Nanobody mutations against an Armatimonadota copper chaperone

The target is a copper chaperone from an Armatimonadota bacterium, possibly one domain of it, and the binder is a nanobody (VHH).

Target, numbered sequentially from its first residue: MAVVVFDVPGVRYWSDRDRVERALLDLGAQPEVDVLAPEHRVIVRYDPRRVTAAELAARLVGAGYPPASMAVEGEAVR

Starting nanobody, also numbered sequentially: QVQLVETGGGLVQPGGSLRLSCTASGFTSSIYFMTWYRQAPGKQRELVAVIFVSTGTTNYTDSVRGRFTISRDNTKNMVYLQMNSLKPEDTAVYYCNVNGADSWGQGTQVTVSS

Co-folded model of the target and the binder:
Amino acid sequence: MAVVVFDVPGVRYWSDRDRVERALLDLGAQPEVDVLAPEHRVIVRYDPRRVTAAELAARLVGAGYPPASMAVEGEAVR
Amino acid sequence: QVQLVETGGGLVQPGGSLRLSCTASGFTSSIYFMTWYRQAPGKQRELVAVIFVSTGTTNYTDSVRGRFTISRDNTKNMVYLQMNSLKPEDTAVYYCNVNGADSWGQGTQVTVSS
């Protein structure tokens, strides 16, 4: 399991949290998603053998929540 | 339709350097981040580096950190990968990508061999 932290300026309200969670959970890899709306952050724990951090970022873009940065912890982002 | 053209690959000795370039065209939406991936024979494509447009922040897979540098030209849709201290395990076809889209160029071959 790896962890990526996205800085997502567009995440501000409860409705943003729900939309982000739904978009990332639809990936089929079933990542664990924690949205910190006051901090504009999306934290994702995922299996890097099933999904990459860049794919998670792409899903955020497609949902209308483009990230401004990311930081990956743990194993390589395969 | 988005078109990606990678250039700058070649054959180089261990310890050598290469600079890859990628030109991206045909966008209908904003560019938020640009990436380099690589794929060695028989392996899955793996992320190498990412650069985010709004902040200029970057990230790298651990095996290249400190050796590779991703950068972009803000006035053009171009992204670069400076590769230093190359190792045989860096041998792969290198691909650039925009926004993580399922649109890929032909890539550019990098071969590191003595």

The structures and effects described here are all computed by a structural model; they are likely, but none has been verified by measurement.

The first trial combined two mutations in the starting nanobody, Y to L at position 32 and T to S at position 57. Y32, in CDR1, lay against V61 and P66 of the target, while T57, in CDR2, touched the target's S69. Under this pair, interaction with the target was predicted to be disfavoured, and the starting design remained the current lead. The model could not place the double mutant reliably, so there are no new contacts to compare. Leucine keeps an apolar side chain at position 32 but loses the aromatic ring, which may have mattered against V61 and P66; the pair does not show which mutation was responsible.

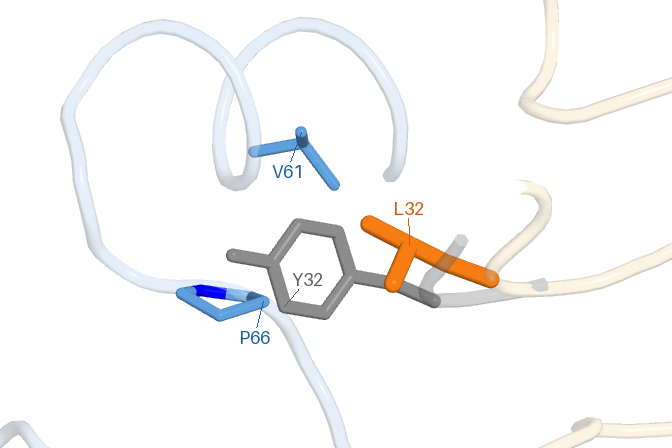
Close-up of Y to L at position 32, with the old side chain in gray, the new one in orange and the target's V61 and P66 in blue. In every panel, a dashed line is a polar contact in that particular model; the text counts only contacts that most of the models share.

The second trial made one mutation, N to L at position 99. N99 sits in CDR3, and in the current lead it made only slight contact with A58 and V61 of the target. As a result of the mutation, a large loss of affinity toward the target was predicted, and L99 was dropped. No dependable pose came out for the variant. The slight contacts of N99 do not explain so large an effect, particularly as leucine is apolar like its two target neighbours. Perhaps the bulkier, greasier side chain was poorly tolerated in this loop.

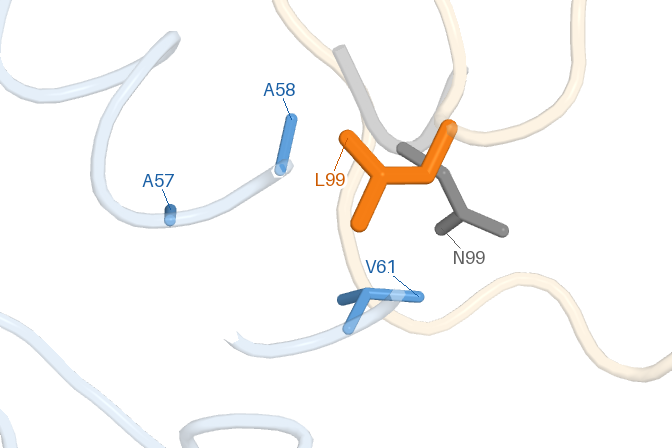
Close-up of N to L at position 99, laid onto the earlier design's pose, with the target's A57, A58 and V61.

The third trial paired F to Y at position 52 with N to E at position 99. F52, in CDR2, covered a run of four target residues, P67, A68, S69 and M70, and N99 again had only its light touch on the target's A58 and V61. In terms of binding the target, the pair presumably made the nanobody far inferior to the current lead, which stayed unchanged. The modelled position of the double mutant was too uncertain to read contacts from. Tyrosine adds a polar hydroxyl and glutamate a negative charge, both plausible burdens beside apolar target residues, but their shares cannot be separated.

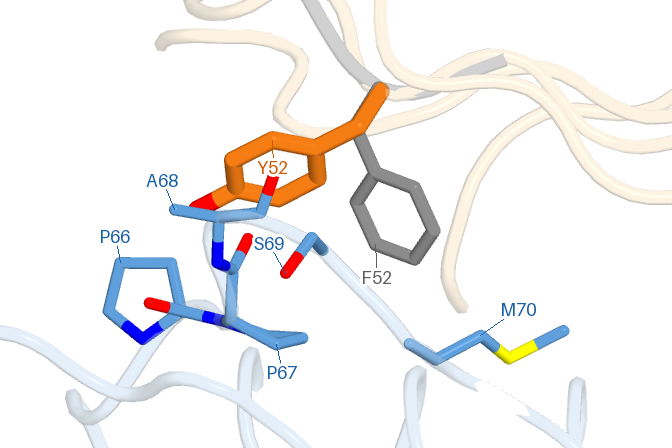
Close-up of F to Y at position 52, laid onto the earlier design's pose, with the target's P66, P67, A68, S69 and M70.

The fourth trial changed N to T at position 59. N59, in CDR2, used its side chain to hydrogen-bond to the backbone of the target's M70. Following the mutation, binding to the target was predicted to be enhanced, and T59 was carried forward in a new current lead. The threonine kept the hydrogen bond to the M70 backbone and also rested against the side chains of M70 and V72. A likely reason is that threonine offers both a hydroxyl for the hydrogen bond and a methyl group for the apolar neighbours, where asparagine is polar throughout.

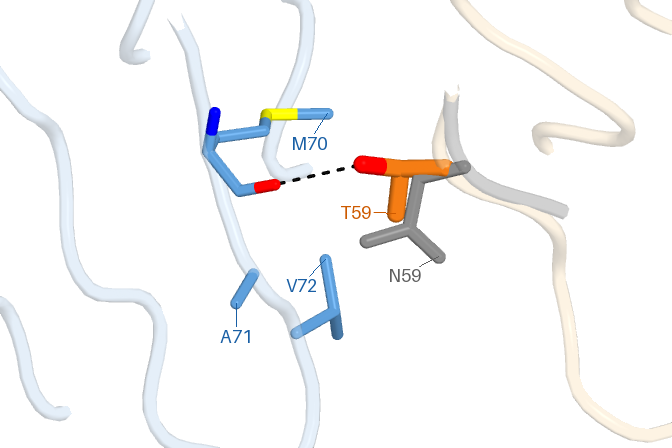
Close-up of N to T at position 59, with the target's M70, A71 and V72.

The fifth trial put two mutations into that lead, F to L at position 33 and T to I at position 59. F33, in CDR1, packed against A57, A58 and V61 on a helix of the target. T59 held its hydrogen bond to the M70 backbone and its contacts with M70 and V72. Under this pair, interaction with the target was predicted to be strongly disfavoured, and both residues went back to F33 and T59. The variant had no trustworthy pose. Isoleucine cannot make a side-chain hydrogen bond, and leucine lacks the aromatic ring of phenylalanine; either change, or both, could lie behind the loss.

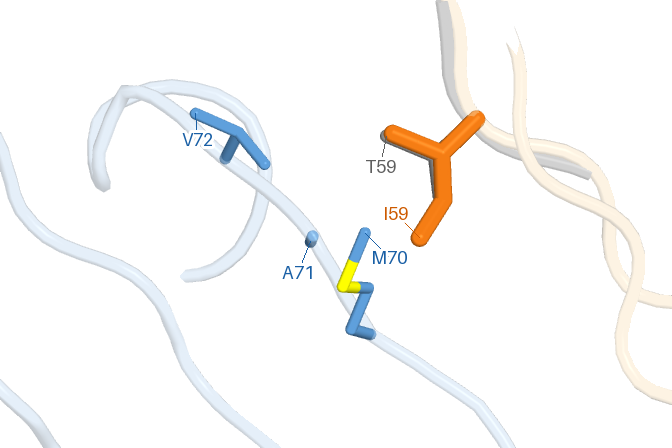
Close-up of T to I at position 59, laid onto the earlier design's pose, with the target's M70, A71 and V72.

The sixth trial returned to position 32 with a single mutation, Y to I. Y32 was still in contact with the target's V61 and P66. As a result of the mutation, affinity toward the target was predicted to be lost, though not drastically, and Y32 was kept. I32 reached the same two residues, so the list of contacts does not account for the drop. Isoleucine is smaller than tyrosine and not aromatic, and probably covers less of the surface around V61 and P66.

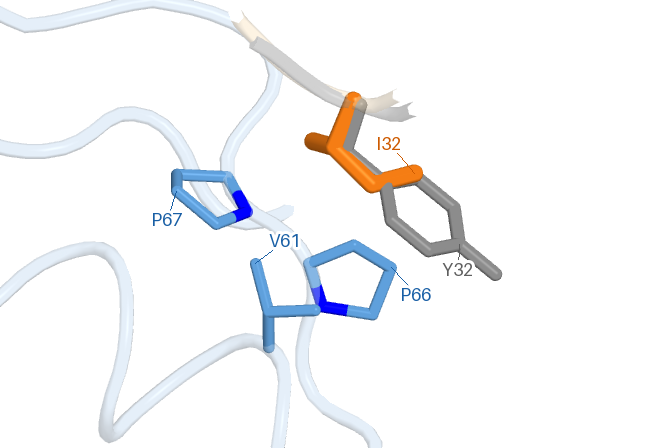
Close-up of Y to I at position 32, with the target's V61, P66 and P67.

The seventh trial made two mutations in CDR3, G to N at position 100 and D to N at position 102. G100 only grazed the target's A58, and D102 had no lasting contact with the target. In terms of binding the target, the pair presumably made the nanobody far superior to the current lead, and N100 and N102 were both carried forward. N100 now packed against A54 and E55 of the target, and the binder's F33 added A54 to its contacts. N102 still touched nothing on the target. The gain may come largely from giving position 100 a side chain where glycine had none, but the two mutations were never tested apart.

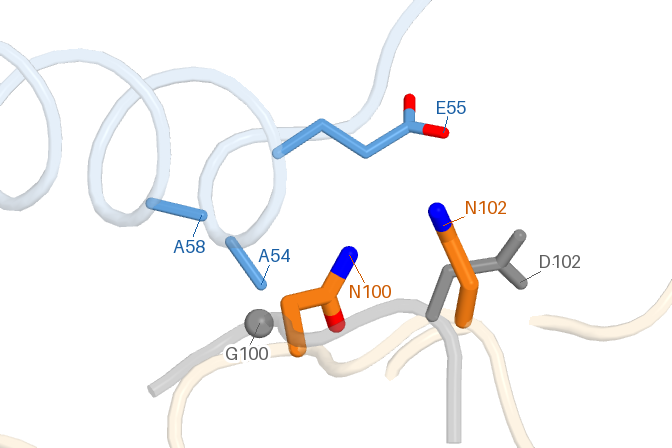
Close-up of G to N at position 100 and D to N at position 102, with the target's A54, E55 and A58.

The eighth trial combined S to G at position 29 with T to S at position 55. S29, in CDR1, had no steady contact with the target. T55, in CDR2, hydrogen-bonded through its side chain to the backbone of the target's A68 and also packed on that residue. Following these mutations, binding to the target was predicted to be essentially unaltered, and the current lead was left as it was. S55 kept the hydrogen bond but no longer packed on A68, and N100 lost its contact with the target's E55. Serine has the hydroxyl of threonine without its methyl group, so the preserved hydrogen bond may have counted for more than the lost packing.

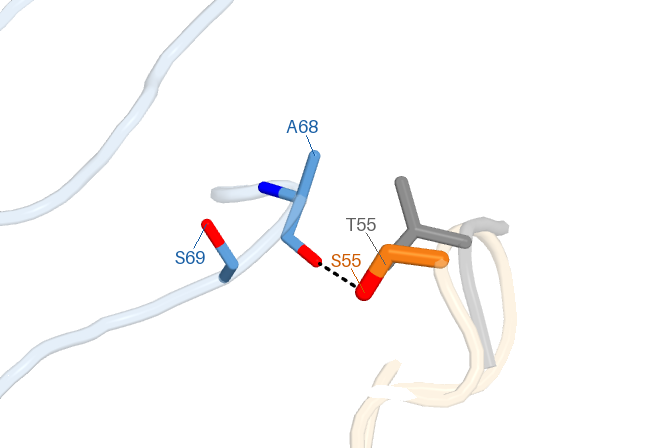
Close-up of T to S at position 55, with the target's A68 and S69.

The ninth trial paired F to W at position 33 with T to V at position 35. F33 by now packed against the target's A54, A57, A58 and V61, and T35, also in CDR1, made a marginal contact with A54. Under this pair, interaction with the target was predicted to be strongly disfavoured, so F33 and T35 were retained. The model settled on no reliable arrangement. Tryptophan is aromatic too, but larger than phenylalanine, and may have been too big for this patch; the part played by V35 is unknown.

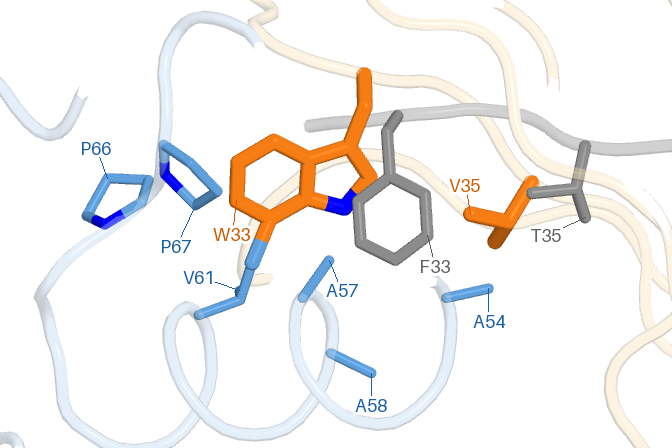
Close-up of F to W at position 33 and T to V at position 35, with the target's A54, A57, A58, V61, P66 and P67.

The tenth trial combined F to Q at position 52 with T to S at position 57. F52 covered the target's P67, A68, S69 and M70, and T57 sat against S69. As a result of these mutations, a large loss of affinity toward the target was predicted, and neither was kept. The double mutant could not be placed with confidence. Glutamine is polar and has no ring, which makes it a poor stand-in for phenylalanine beside P67 and M70, although this trial alone does not clear S57.

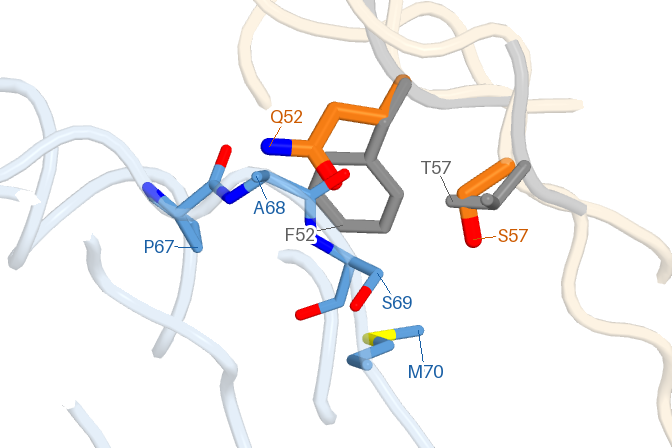
Close-up of F to Q at position 52 and T to S at position 57, laid onto the earlier design's pose, with the target's P67, A68, S69 and M70.

The eleventh trial changed F to M at position 33 and T to F at position 55. F33 had its four contacts on the target's helices, A54, A57, A58 and V61, and T55 its hydrogen bond to the A68 backbone together with packing on A68. In terms of binding the target, the pair presumably made the nanobody far inferior to the current lead, which again stood. Its pose was not dependable. Phenylalanine at position 55 is much bulkier than threonine and cannot form a side-chain hydrogen bond, while methionine at position 33 gives up the aromatic ring; the trial does not tell the two effects apart.

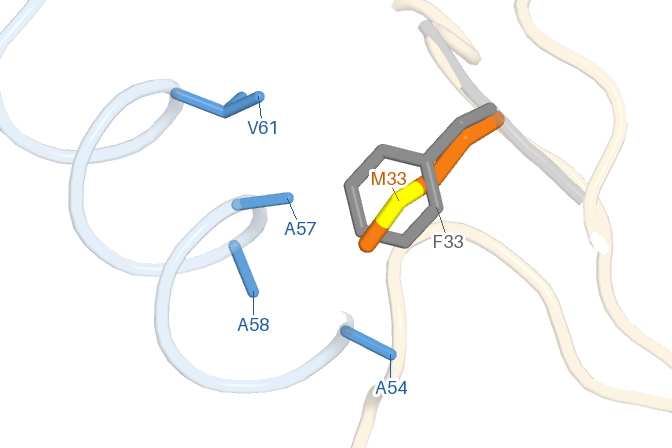
Close-up of F to M at position 33, with the target's A54, A57, A58 and V61.

The twelfth trial tested position 52 by itself, with F to L. F52 was in contact with the target's P67, A68, S69 and M70. Following the mutation, binding to the target was predicted to be greatly reduced, and F52 stayed. No firm pose was available for L52. Since leucine is also apolar, greasiness alone does not seem to be enough here; the size and flat ring of phenylalanine probably matter as well.

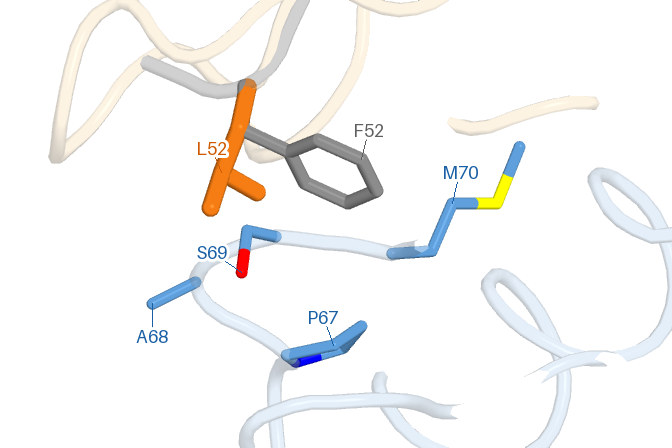
Close-up of F to L at position 52, laid onto the earlier design's pose, with the target's P67, A68, S69 and M70.

The thirteenth trial combined F to A at position 52 with T to N at position 59, the latter restoring the starting residue. F52 had the same four target neighbours, and T59 hydrogen-bonded to the M70 backbone and packed on M70. Under this pair, interaction with the target was predicted to be strongly disfavoured, and the current lead did not change. The variant's placement was too unsure to give contacts. Alanine removes nearly all of the side chain that covered the target at position 52, a probable contributor, with N59 perhaps adding to the loss.

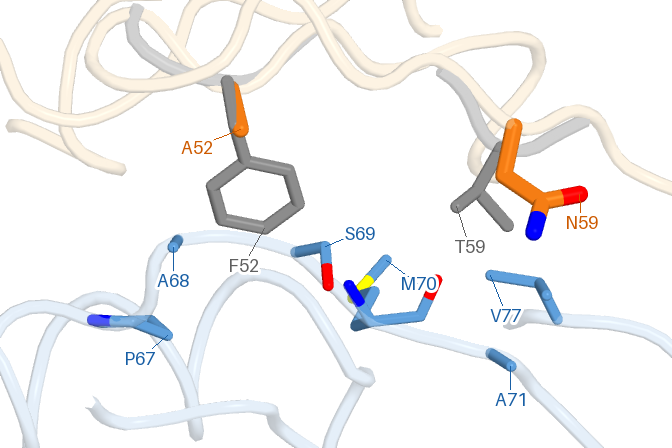
Close-up of T to N at position 59 and F to A at position 52, laid onto the earlier design's pose, with the target's P67, A68, S69, M70, A71 and V77.

The fourteenth trial made the single mutation T to L at position 35. T35 had only its marginal contact with the target's A54. As a result of the mutation, a large loss of affinity toward the target was predicted, and T35 was kept. L35 touched A54 as lightly as before, but its neighbours in the binder suffered: F33 and the framework residue L47 both lost A54, and N100 lost E55. The larger leucine may have pushed these residues away from the target.

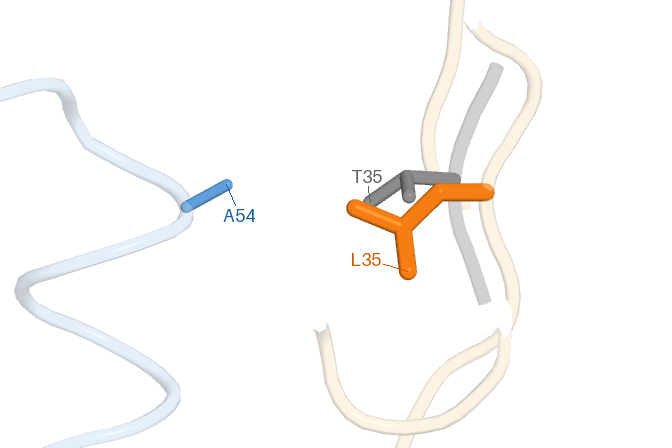
Close-up of T to L at position 35, with the target's A54.

The fifteenth trial paired F to M at position 52 with T to S at position 57. F52 packed on the target's P67, A68, S69 and M70, and T57 on S69. In terms of binding the target, the pair presumably made the nanobody far inferior to the current lead, and both mutations were discarded. M52 still met P67, A68 and S69 but lost M70, while S57 held on to S69. Methionine is apolar but flexible and not aromatic, so it may be a weaker cover for this strand than phenylalanine.

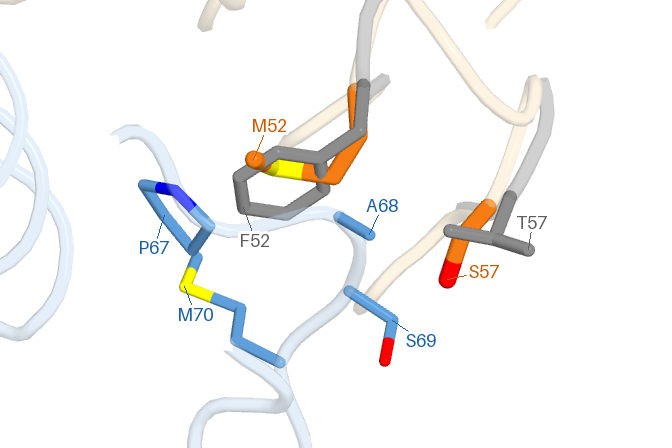
Close-up of F to M at position 52 and T to S at position 57, with the target's P67, A68, S69 and M70.

The sixteenth trial kept F to M at position 52 but combined it with T to N at position 59. The old residues were F52, over the target's P67, A68, S69 and M70, and T59, bonded to the M70 backbone and packed on M70. Following these mutations, binding to the target was predicted to be greatly reduced, and F52 and T59 remained. This time the model offered no credible pose. The loss of the aromatic ring at position 52 is again a reasonable suspect, though N59 also gives up threonine's methyl group.

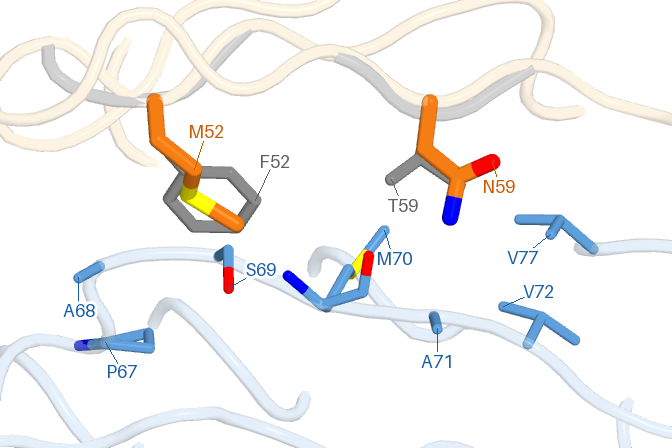
Close-up of F to M at position 52 and T to N at position 59, laid onto the earlier design's pose, with the target's P67, A68, S69, M70, A71, V72 and V77.

The seventeenth trial combined T to M at position 57 with N to K at position 99. T57 packed on the target's S69, and N99 brushed against A58. Under this pair, interaction with the target was predicted to be strongly disfavoured, and the current lead was retained. Contacts could not be assigned with any confidence. Methionine is longer and less polar than threonine, and lysine brings a positive charge next to an alanine; either could have hurt, and the trial does not say which did.

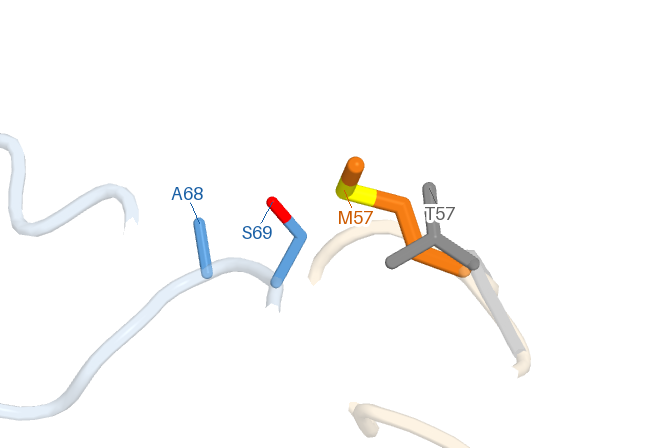
Close-up of T to M at position 57, laid onto the earlier design's pose, with the target's A68 and S69.

The eighteenth trial combined S to K at position 30 with T to S at position 57. S30, in CDR1, had no steady contact with the target, and T57 packed on S69. As a result of these mutations, affinity toward the target was predicted to be gained, and K30 and S57 were both carried forward. K30 still had no steady contact, and S57 stayed against S69 as T57 had done. The contacts therefore do not explain the improvement, and it cannot be assigned to either mutation.

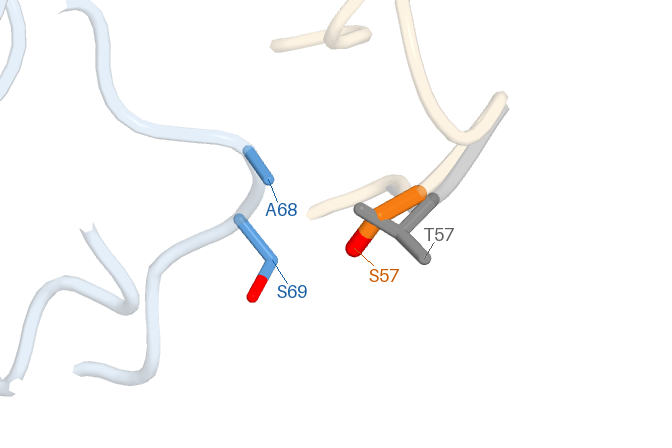
Close-up of T to S at position 57, with the target's A68 and S69.

This last lead was the best design overall, predicted to bind far better than the starting nanobody. It carries S30K, T57S, N59T, G100N and D102N, and its sequence is: QVQLVETGGGLVQPGGSLRLSCTASGFTSKIYFMTWYRQAPGKQRELVAVIFVSTGSTTYTDSVRGRFTISRDNTKNMVYLQMNSLKPEDTAVYYCNVNNANSWGQGTQVTVSS

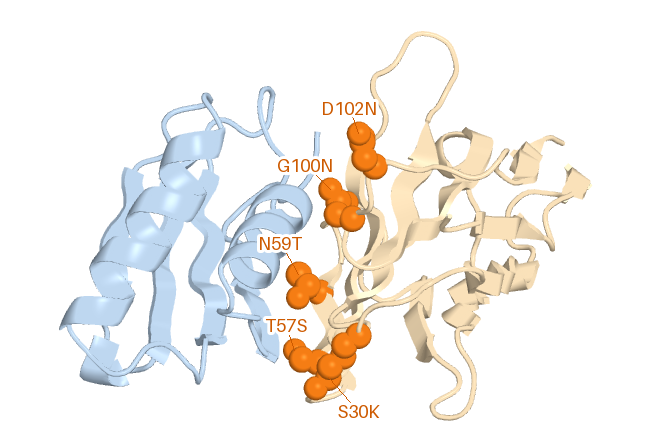
The whole final complex, with the target in pale blue, the binder in pale orange and the side chains that differ from the start as orange spheres.

Taken together, the predictions favor a binder that sets aromatic side chains against the target's apolar patches and small, hydrogen-bonding ones along its strand. Position 52 is the clearest case: phenylalanine covers P67, A68, S69 and M70, and every replacement was predicted to be far worse, including leucine on its own. Position 33 also favors phenylalanine, against A54, A57, A58 and V61, although its replacements were always tested with a second mutation. Position 32 favors tyrosine over isoleucine, and probably over leucine, beside V61 and P66.

Along the strand, position 59 favors threonine, which pairs a hydrogen bond to the M70 backbone with apolar contact. Position 55 wants a small hydroxyl side chain facing the A68 backbone, and serine did about as well as threonine there. Position 57 accepts serine or threonine next to S69; the losses seen with serine all came alongside changes at position 32 or 52. In CDR3, asparagine at position 100 reaches A54 and E55 and is the likelier source of the large predicted gain, with N102's share unknown.

Some positions matter more than their contacts suggest. T35 and N99 hardly touch the target, yet leucine at either was predicted to be very harmful, so both are best left alone. L47 against A54, V50 against M70, Y37 hydrogen-bonded to T52 and E46 beside R78 complete the modelled interface, but were never varied. The things to avoid are swapping the ring at position 52 for a flexible, polar or shortened side chain, adding bulk at position 35, and placing leucine at position 99; charge at position 99 is also suspect, though it was tested only in combination.